# Mutations of a minibinder against a *Nitrospira* ribonuclease P protein

## The starting design

The starting design is a helical minibinder of 91 residues, set against the protein component of ribonuclease P from an unclassified *Nitrospira*. All structures and binding outcomes described here are computed predictions, not measurements.

Target sequence: MRSHRDIQAVKDHGRRISTALFNLLACKMDHIPSRVGIIVGRRFGNAVRRNRAKRVFRDLVRDSHSGLVSGSGILVFPKRDVLSSSRTDLLQAWKAALARMSLLRPD

Starting design: EEEEEEEEELLRIFLPFFFKQIKNTLKKLIAKAKKKRKSKKTLAKLMNLLRRLEKARKMKKASVEEQAEALEEILEELEEVEEELEEEEEQ

Helices 1 and 3 of the binder lie across the target's β-sheet. From helix 1, Leu10, Leu11, Phe14 and Phe18 cover a largely nonpolar patch that includes target Leu25, Met29, Ile39 and Leu75. From helix 3, Leu71 and the binder's own Leu75 rest against target Phe77. Around these contacts, binder glutamates pair with target Arg16, Arg42, Arg58 and Lys79.

Each mutant is made from, and compared with, the running best, which is initially this design.

## Leu75→Met

Leu75→Met gives a worse predicted binder. In helix 3, the leucine touches target Leu25 and Phe77. Methionine keeps both and reaches target Arg16 and Asn23, but binder Leu71 leaves Phe77 and two nearby polar links break. The longer side chain may unsettle its neighbours, and leucine is retained.

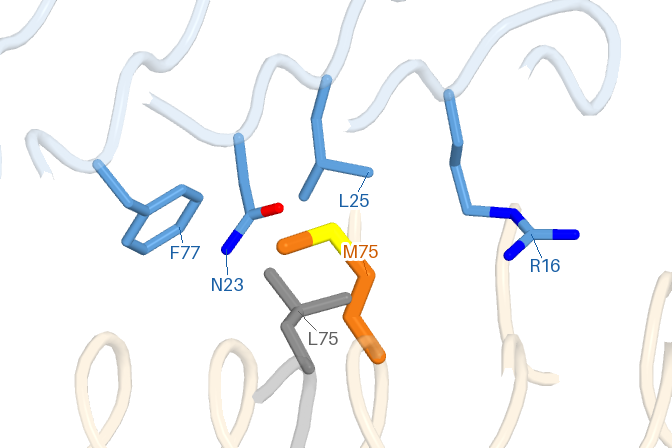
Leu75→Met beside target Arg16, Asn23, Leu25 and Phe77, with the old side chain gray, the new one orange and target residues blue. The close-ups each come from a single predicted structure, whose polar contacts are dashed; the description keeps to bonds found in a majority of the models.

## Ile22→Met/Glu79→Ser

Modelling suggests that, with Ile22→Met/Glu79→Ser, the binder loses much of its affinity. Position 22 in helix 1 only grazes the target with either side chain. Glu79 in helix 3 hydrogen-bonds to target Ser18 and pairs with target Lys79, whereas serine holds no lasting contact, and the binder shifts. Losing these links is a plausible cause, though the two mutations are not separated. Neither is kept.

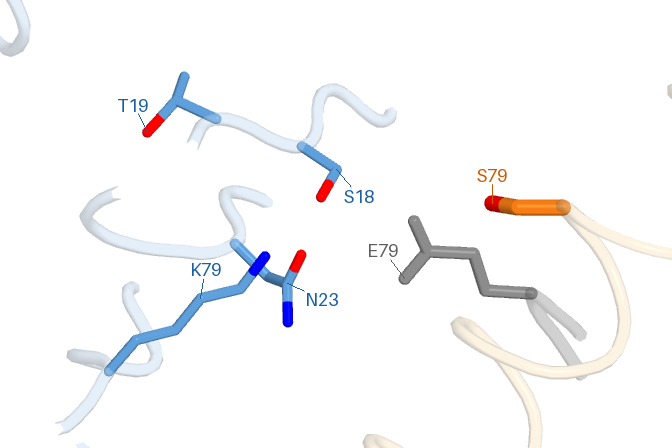
Glu79→Ser with target Ser18, Thr19, Asn23 and Lys79.

## Phe18→Ala

Phe18→Ala is predicted neither to help nor to hurt binding. The helix 1 ring covers target Leu25, Ala26, Cys27 and Leu75, a surface that alanine scarcely reaches. Binder Ile22 settles onto target Leu25, which may compensate in part. A well-packed residue can thus prove dispensable, although without a gain the running best stands.

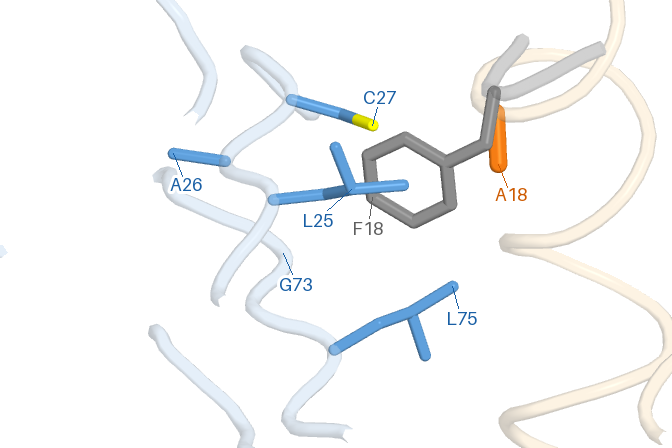
Phe18→Ala with target Leu25, Ala26, Cys27 and Leu75.

## Leu15→Asn

With Leu15→Asn, predicted binding comes out about equal to that of the running best. This helix 1 leucine only brushes target Leu75, and asparagine makes no persistent contact, so there is probably little to lose. The mutation is not carried forward.

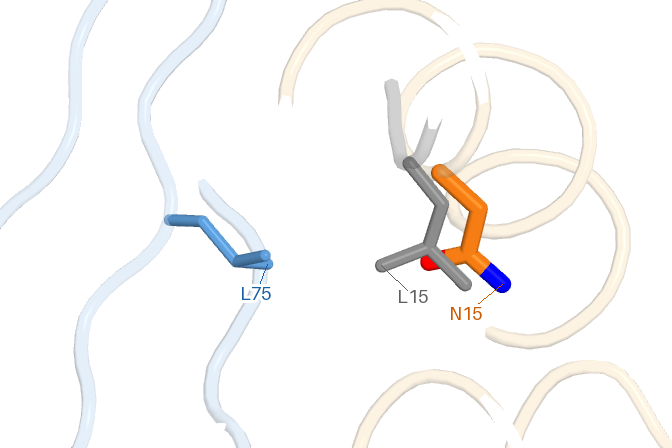
Leu15→Asn with target Leu75.

## Phe14→Ile/Leu75→Val

Phe14→Ile/Leu75→Val brings essentially no change in predicted binding. In helix 1, isoleucine stays on target Met29 but exchanges target Arg35 and Gly73 for target Leu75. In helix 3, valine meets target Asn23 in place of Leu25 and Phe77. Added packing by binder Phe18 and Ile22 may offset the smaller side chains. The running best is unchanged.

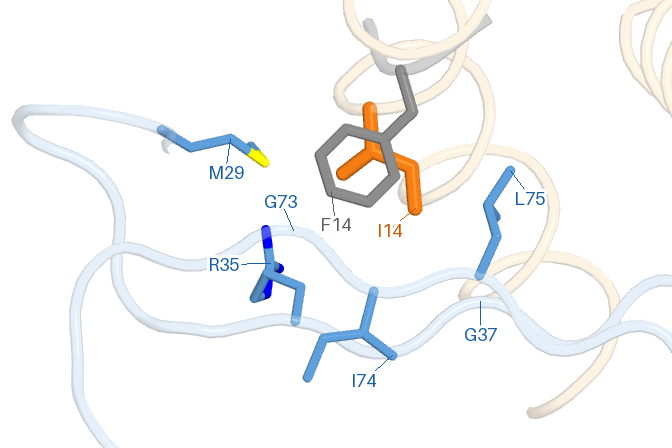
Phe14→Ile with target Met29, Arg35, Gly73 and Leu75.

## Phe14→Trp

Modelling suggests that the binder retains its affinity upon Phe14→Trp. Tryptophan preserves the contacts with target Met29, Arg35 and Gly73 and adds target Val36 and Leu75, while binder Glu79 loses its hydrogen bond to target Ser18. The site appears to tolerate extra bulk without rewarding it, and the mutant is set aside.

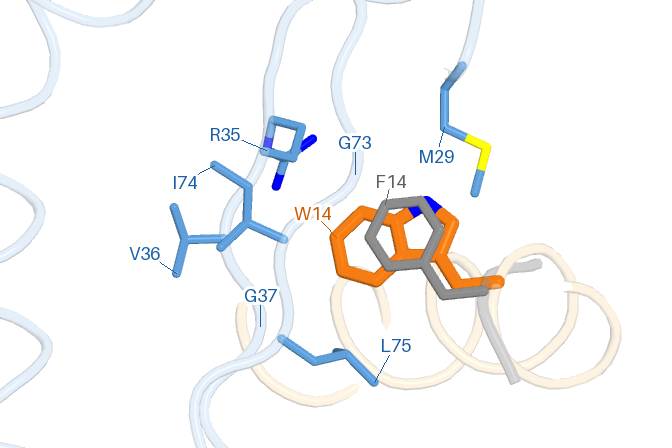
Phe14→Trp with target Met29, Arg35, Val36, Gly73 and Leu75.

## Glu72→Leu

Glu72→Leu hurts predicted binding. The helix 3 glutamate lies against target Phe77 and hydrogen-bonds to the backbone of target Gly41. Leucine keeps the packing but cannot form that bond, and binder Leu71 also loses Phe77. The backbone link may help to seat the helix, and glutamate stays.

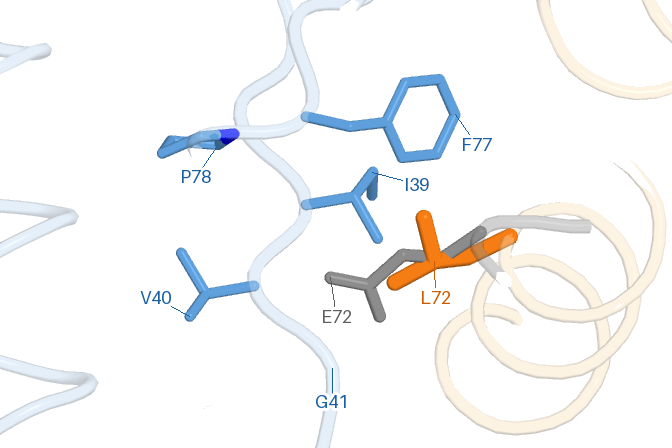
Glu72→Leu with target Ile39, Val40, Gly41 and Phe77.

## Phe18→Trp/Leu75→Trp

With Phe18→Trp/Leu75→Trp, computed binding comes out far weaker than for the running best. Binder Trp18 keeps most of the phenylalanine's contacts, but Trp75 leaves target Phe77 and reaches target Arg15 and Arg16. The binder moves, and its Gln21 loses a hydrogen bond to the Arg15 backbone. The two large rings together probably fit poorly against the sheet, and neither is adopted.

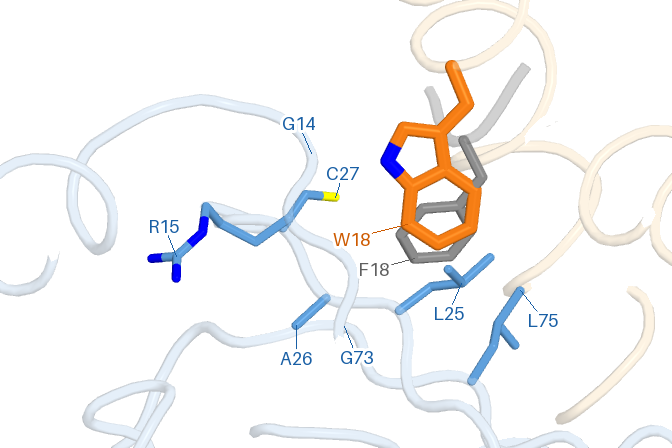
Phe18→Trp with target Leu25, Ala26, Cys27 and Leu75.

## Leu11→Ala/Glu79→Asn

Leu11→Ala/Glu79→Asn yields a worse binder in the prediction. In helix 1, Leu11 spans target Ile39 and Leu75, while alanine holds only Ile39. Binder Asn79 gives up the glutamate's bonds to target Ser18 and Lys79 for glancing contacts, and helix 3 loosens around target Gly41 and Phe77. Either mutation could be responsible, and both are dropped.

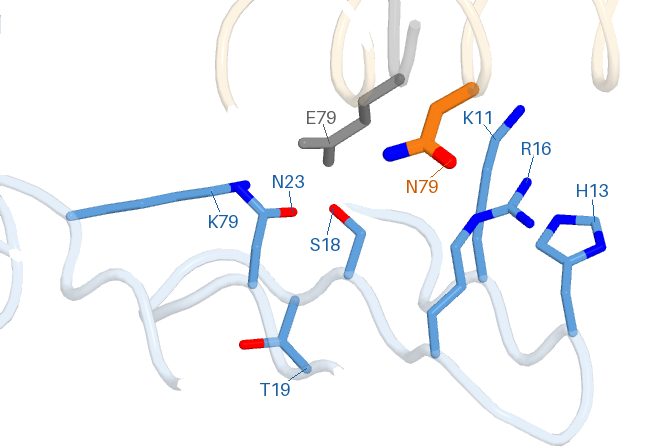
Glu79→Asn with target His13, Arg16, Ser18, Asn23 and Lys79.

## Leu15→Phe/Leu71→Tyr

Modelling suggests a large loss of affinity upon Leu15→Phe/Leu71→Tyr. Binder Leu15 skims target Leu75 and binder Leu71 sits on target Phe77, but neither new ring finds a stable partner on the target. Binder Leu75 also parts from target Leu25. Disturbed helix 3 packing may contribute, although the effect cannot be assigned to one mutation. The pair is discarded.

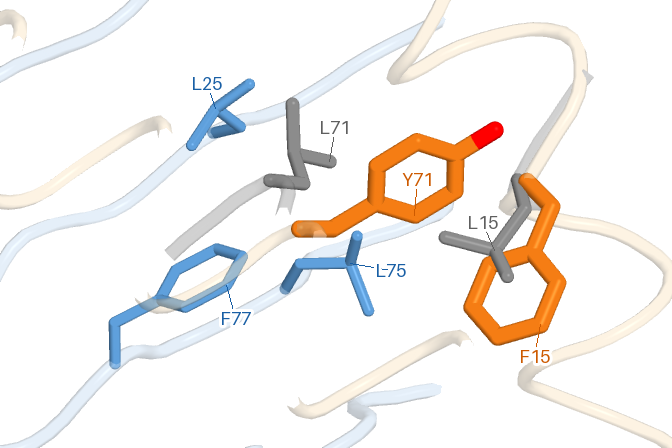
Leu15→Phe/Leu71→Tyr with target Leu25, Leu75 and Phe77.

## Leu11→Ala

Evaluated alone, Leu11→Ala hurts predicted binding. Alanine hardly reaches target Ile39 and Leu75, against which leucine fits closely, and no other contacts change. This isolates one half of the earlier Leu11→Ala/Glu79→Asn mutant and suggests that nonpolar bulk matters here. Leucine is kept.

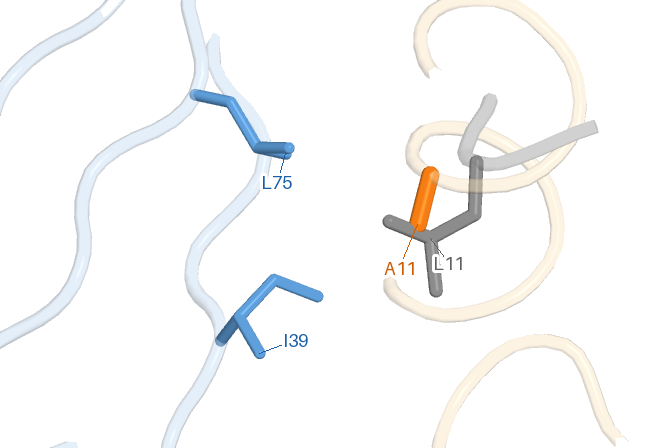
Leu11→Ala with target Ile39 and Leu75.

## Glu69→Asp

With Glu69→Asp, predicted binding is weaker than for the running best. Both side chains touch target Gly41 from helix 3, but aspartate replaces the salt bridge to target Arg42 with a hydrogen bond to its backbone. Since the charge is conserved, the shorter reach is the likely cause. Glutamate remains.

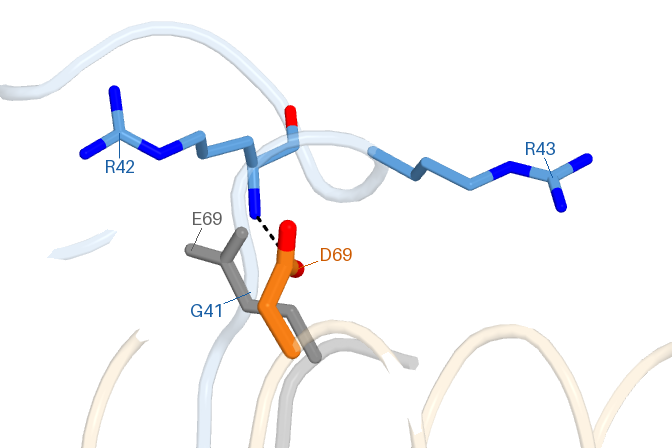
Glu69→Asp with target Gly41, Arg42 and Arg43.

## Glu7→Tyr/Leu78→Glu

Glu7→Tyr/Leu78→Glu makes a worse predicted binder. In helix 1, tyrosine lies against target Gly37 in place of the salt bridge to target Arg58. In helix 3, Glu78 pairs with target Arg16, which leucine only grazed, but binder Glu82 loses its own bridge to that arginine. The new pair thus seems merely to replace an old one, while some packing on target Leu25 and Met29 disappears. Neither mutation is retained.

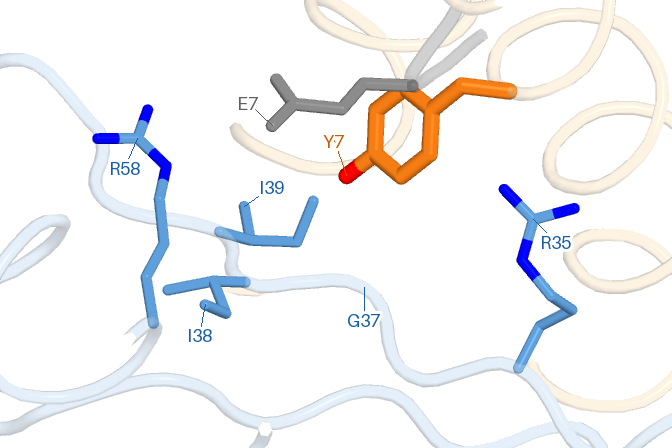
Glu7→Tyr with target Gly37, Ile38 and Arg58.

## Leu75→Gln/Glu86→Gln

Modelling suggests that affinity falls sharply upon Leu75→Gln/Glu86→Gln. Binder Gln75 meets target Arg16 and Asn23 instead of Leu25 and Phe77. Position 86, further along helix 3, has no regular target contact before or after. A polar amide at a nonpolar site is therefore the likelier cause, though it is not tested alone. The starting design remains the running best.

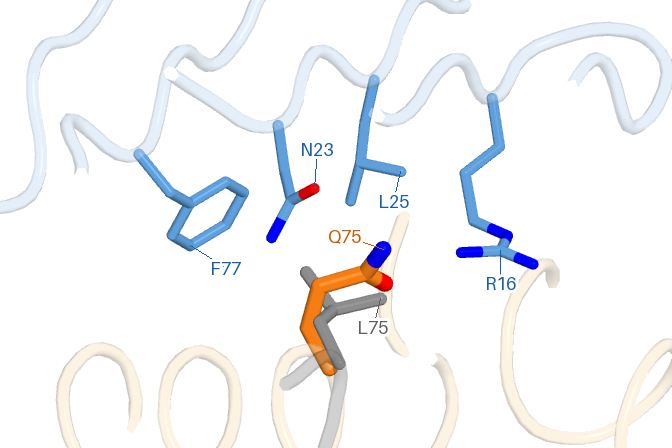
Leu75→Gln with target Arg16, Asn23, Leu25 and Phe77.

## Glu7→Gln

Glu7→Gln helps predicted binding. Glutamine trades the salt bridge with target Arg58 for a hydrogen bond to the backbone of target Ile38. Binder Glu3 takes over Arg58, and binder Leu10 extends onto target Val36 and Gly37. An amide can both donate and accept hydrogen bonds, which may suit this strand and draw helix 1 closer. The mutant becomes the running best.

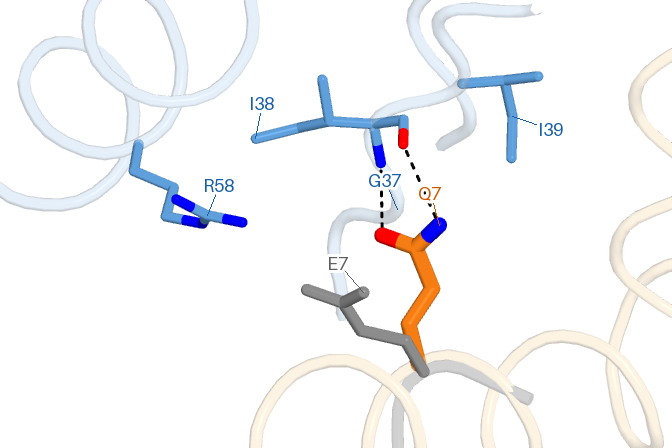
Glu7→Gln with target Gly37, Ile38, Ile39 and Arg58.

## Leu10→Phe/Phe14→Val

With Leu10→Phe/Phe14→Val, predicted binding comes out stronger than for the running best. Binder Phe10 keeps the leucine's contacts with target Arg35, Val36 and Gly37 and adds target Met29, Gly73, Ile74 and Leu75. One turn along helix 1, Val14 keeps target Cys27 and Met29 but releases Arg35, Ser72 and Gly73. The target's glycines plausibly leave a flat bed for the new ring, with valine making room, although neither mutation is isolated. Both are carried forward.

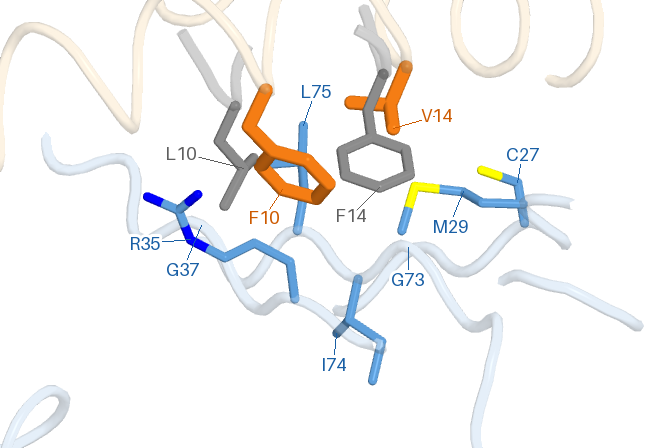
Leu10→Phe/Phe14→Val with target Cys27, Met29, Arg35, Gly37, Gly73 and Leu75.

## The final design: Glu7→Gln/Leu10→Phe/Phe14→Val

The best design overall carries three mutations, all in helix 1. It is predicted to bind far better than the starting design, and its interface is modelled with confidence.

Final design: EEEEEEQEEFLRIVLPFFFKQIKNTLKKLIAKAKKKRKSKKTLAKLMNLLRRLEKARKMKKASVEEQAEALEEILEELEEVEEELEEEEEQ

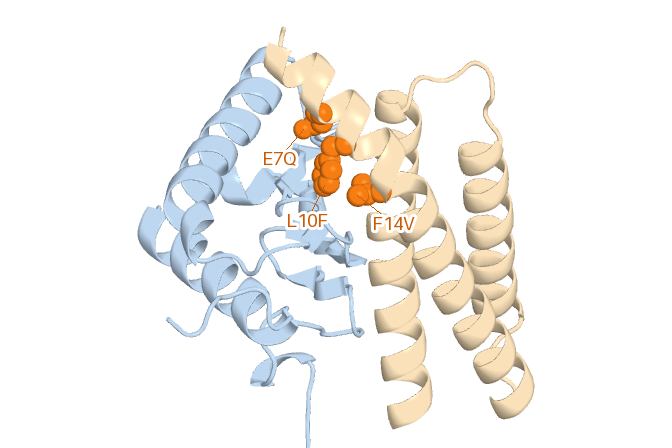
The final complex, with the target pale blue, the binder pale orange and the side chains changed by Glu7→Gln/Leu10→Phe/Phe14→Val as orange spheres.

## What the target wants from a binder

On helix 1, the predictions favor glutamine at position 7 for the backbone of target Ile38, phenylalanine at 10 together with valine at 14 over the glycine-containing patch, and leucine at 11 against target Ile39 and Leu75. In the starting design, binder positions 14, 15 and 18 are more forgiving, accepting tryptophan, asparagine and alanine respectively.

On helix 3, they favor leucines at 71 and 75 around target Phe77. Glutamates at 69 and 72 suit the region of target Gly41, and those at 79 and 82 complement target Lys79 and Arg16. The evidence for binder positions 71 and 79 comes only from double mutants, and that for 82 only from its contacts.

The predictions disfavor alanine at binder position 11, aspartate at 69, leucine at 72 and methionine at 75. Double mutants with tryptophan or glutamine at 75, tyrosine at 71 or serine at 79 fare worst. Extra contacts alone do not ensure a predicted gain: the favored binder fits nonpolar side chains closely to the sheet while keeping its hydrogen bonds to the target's backbone.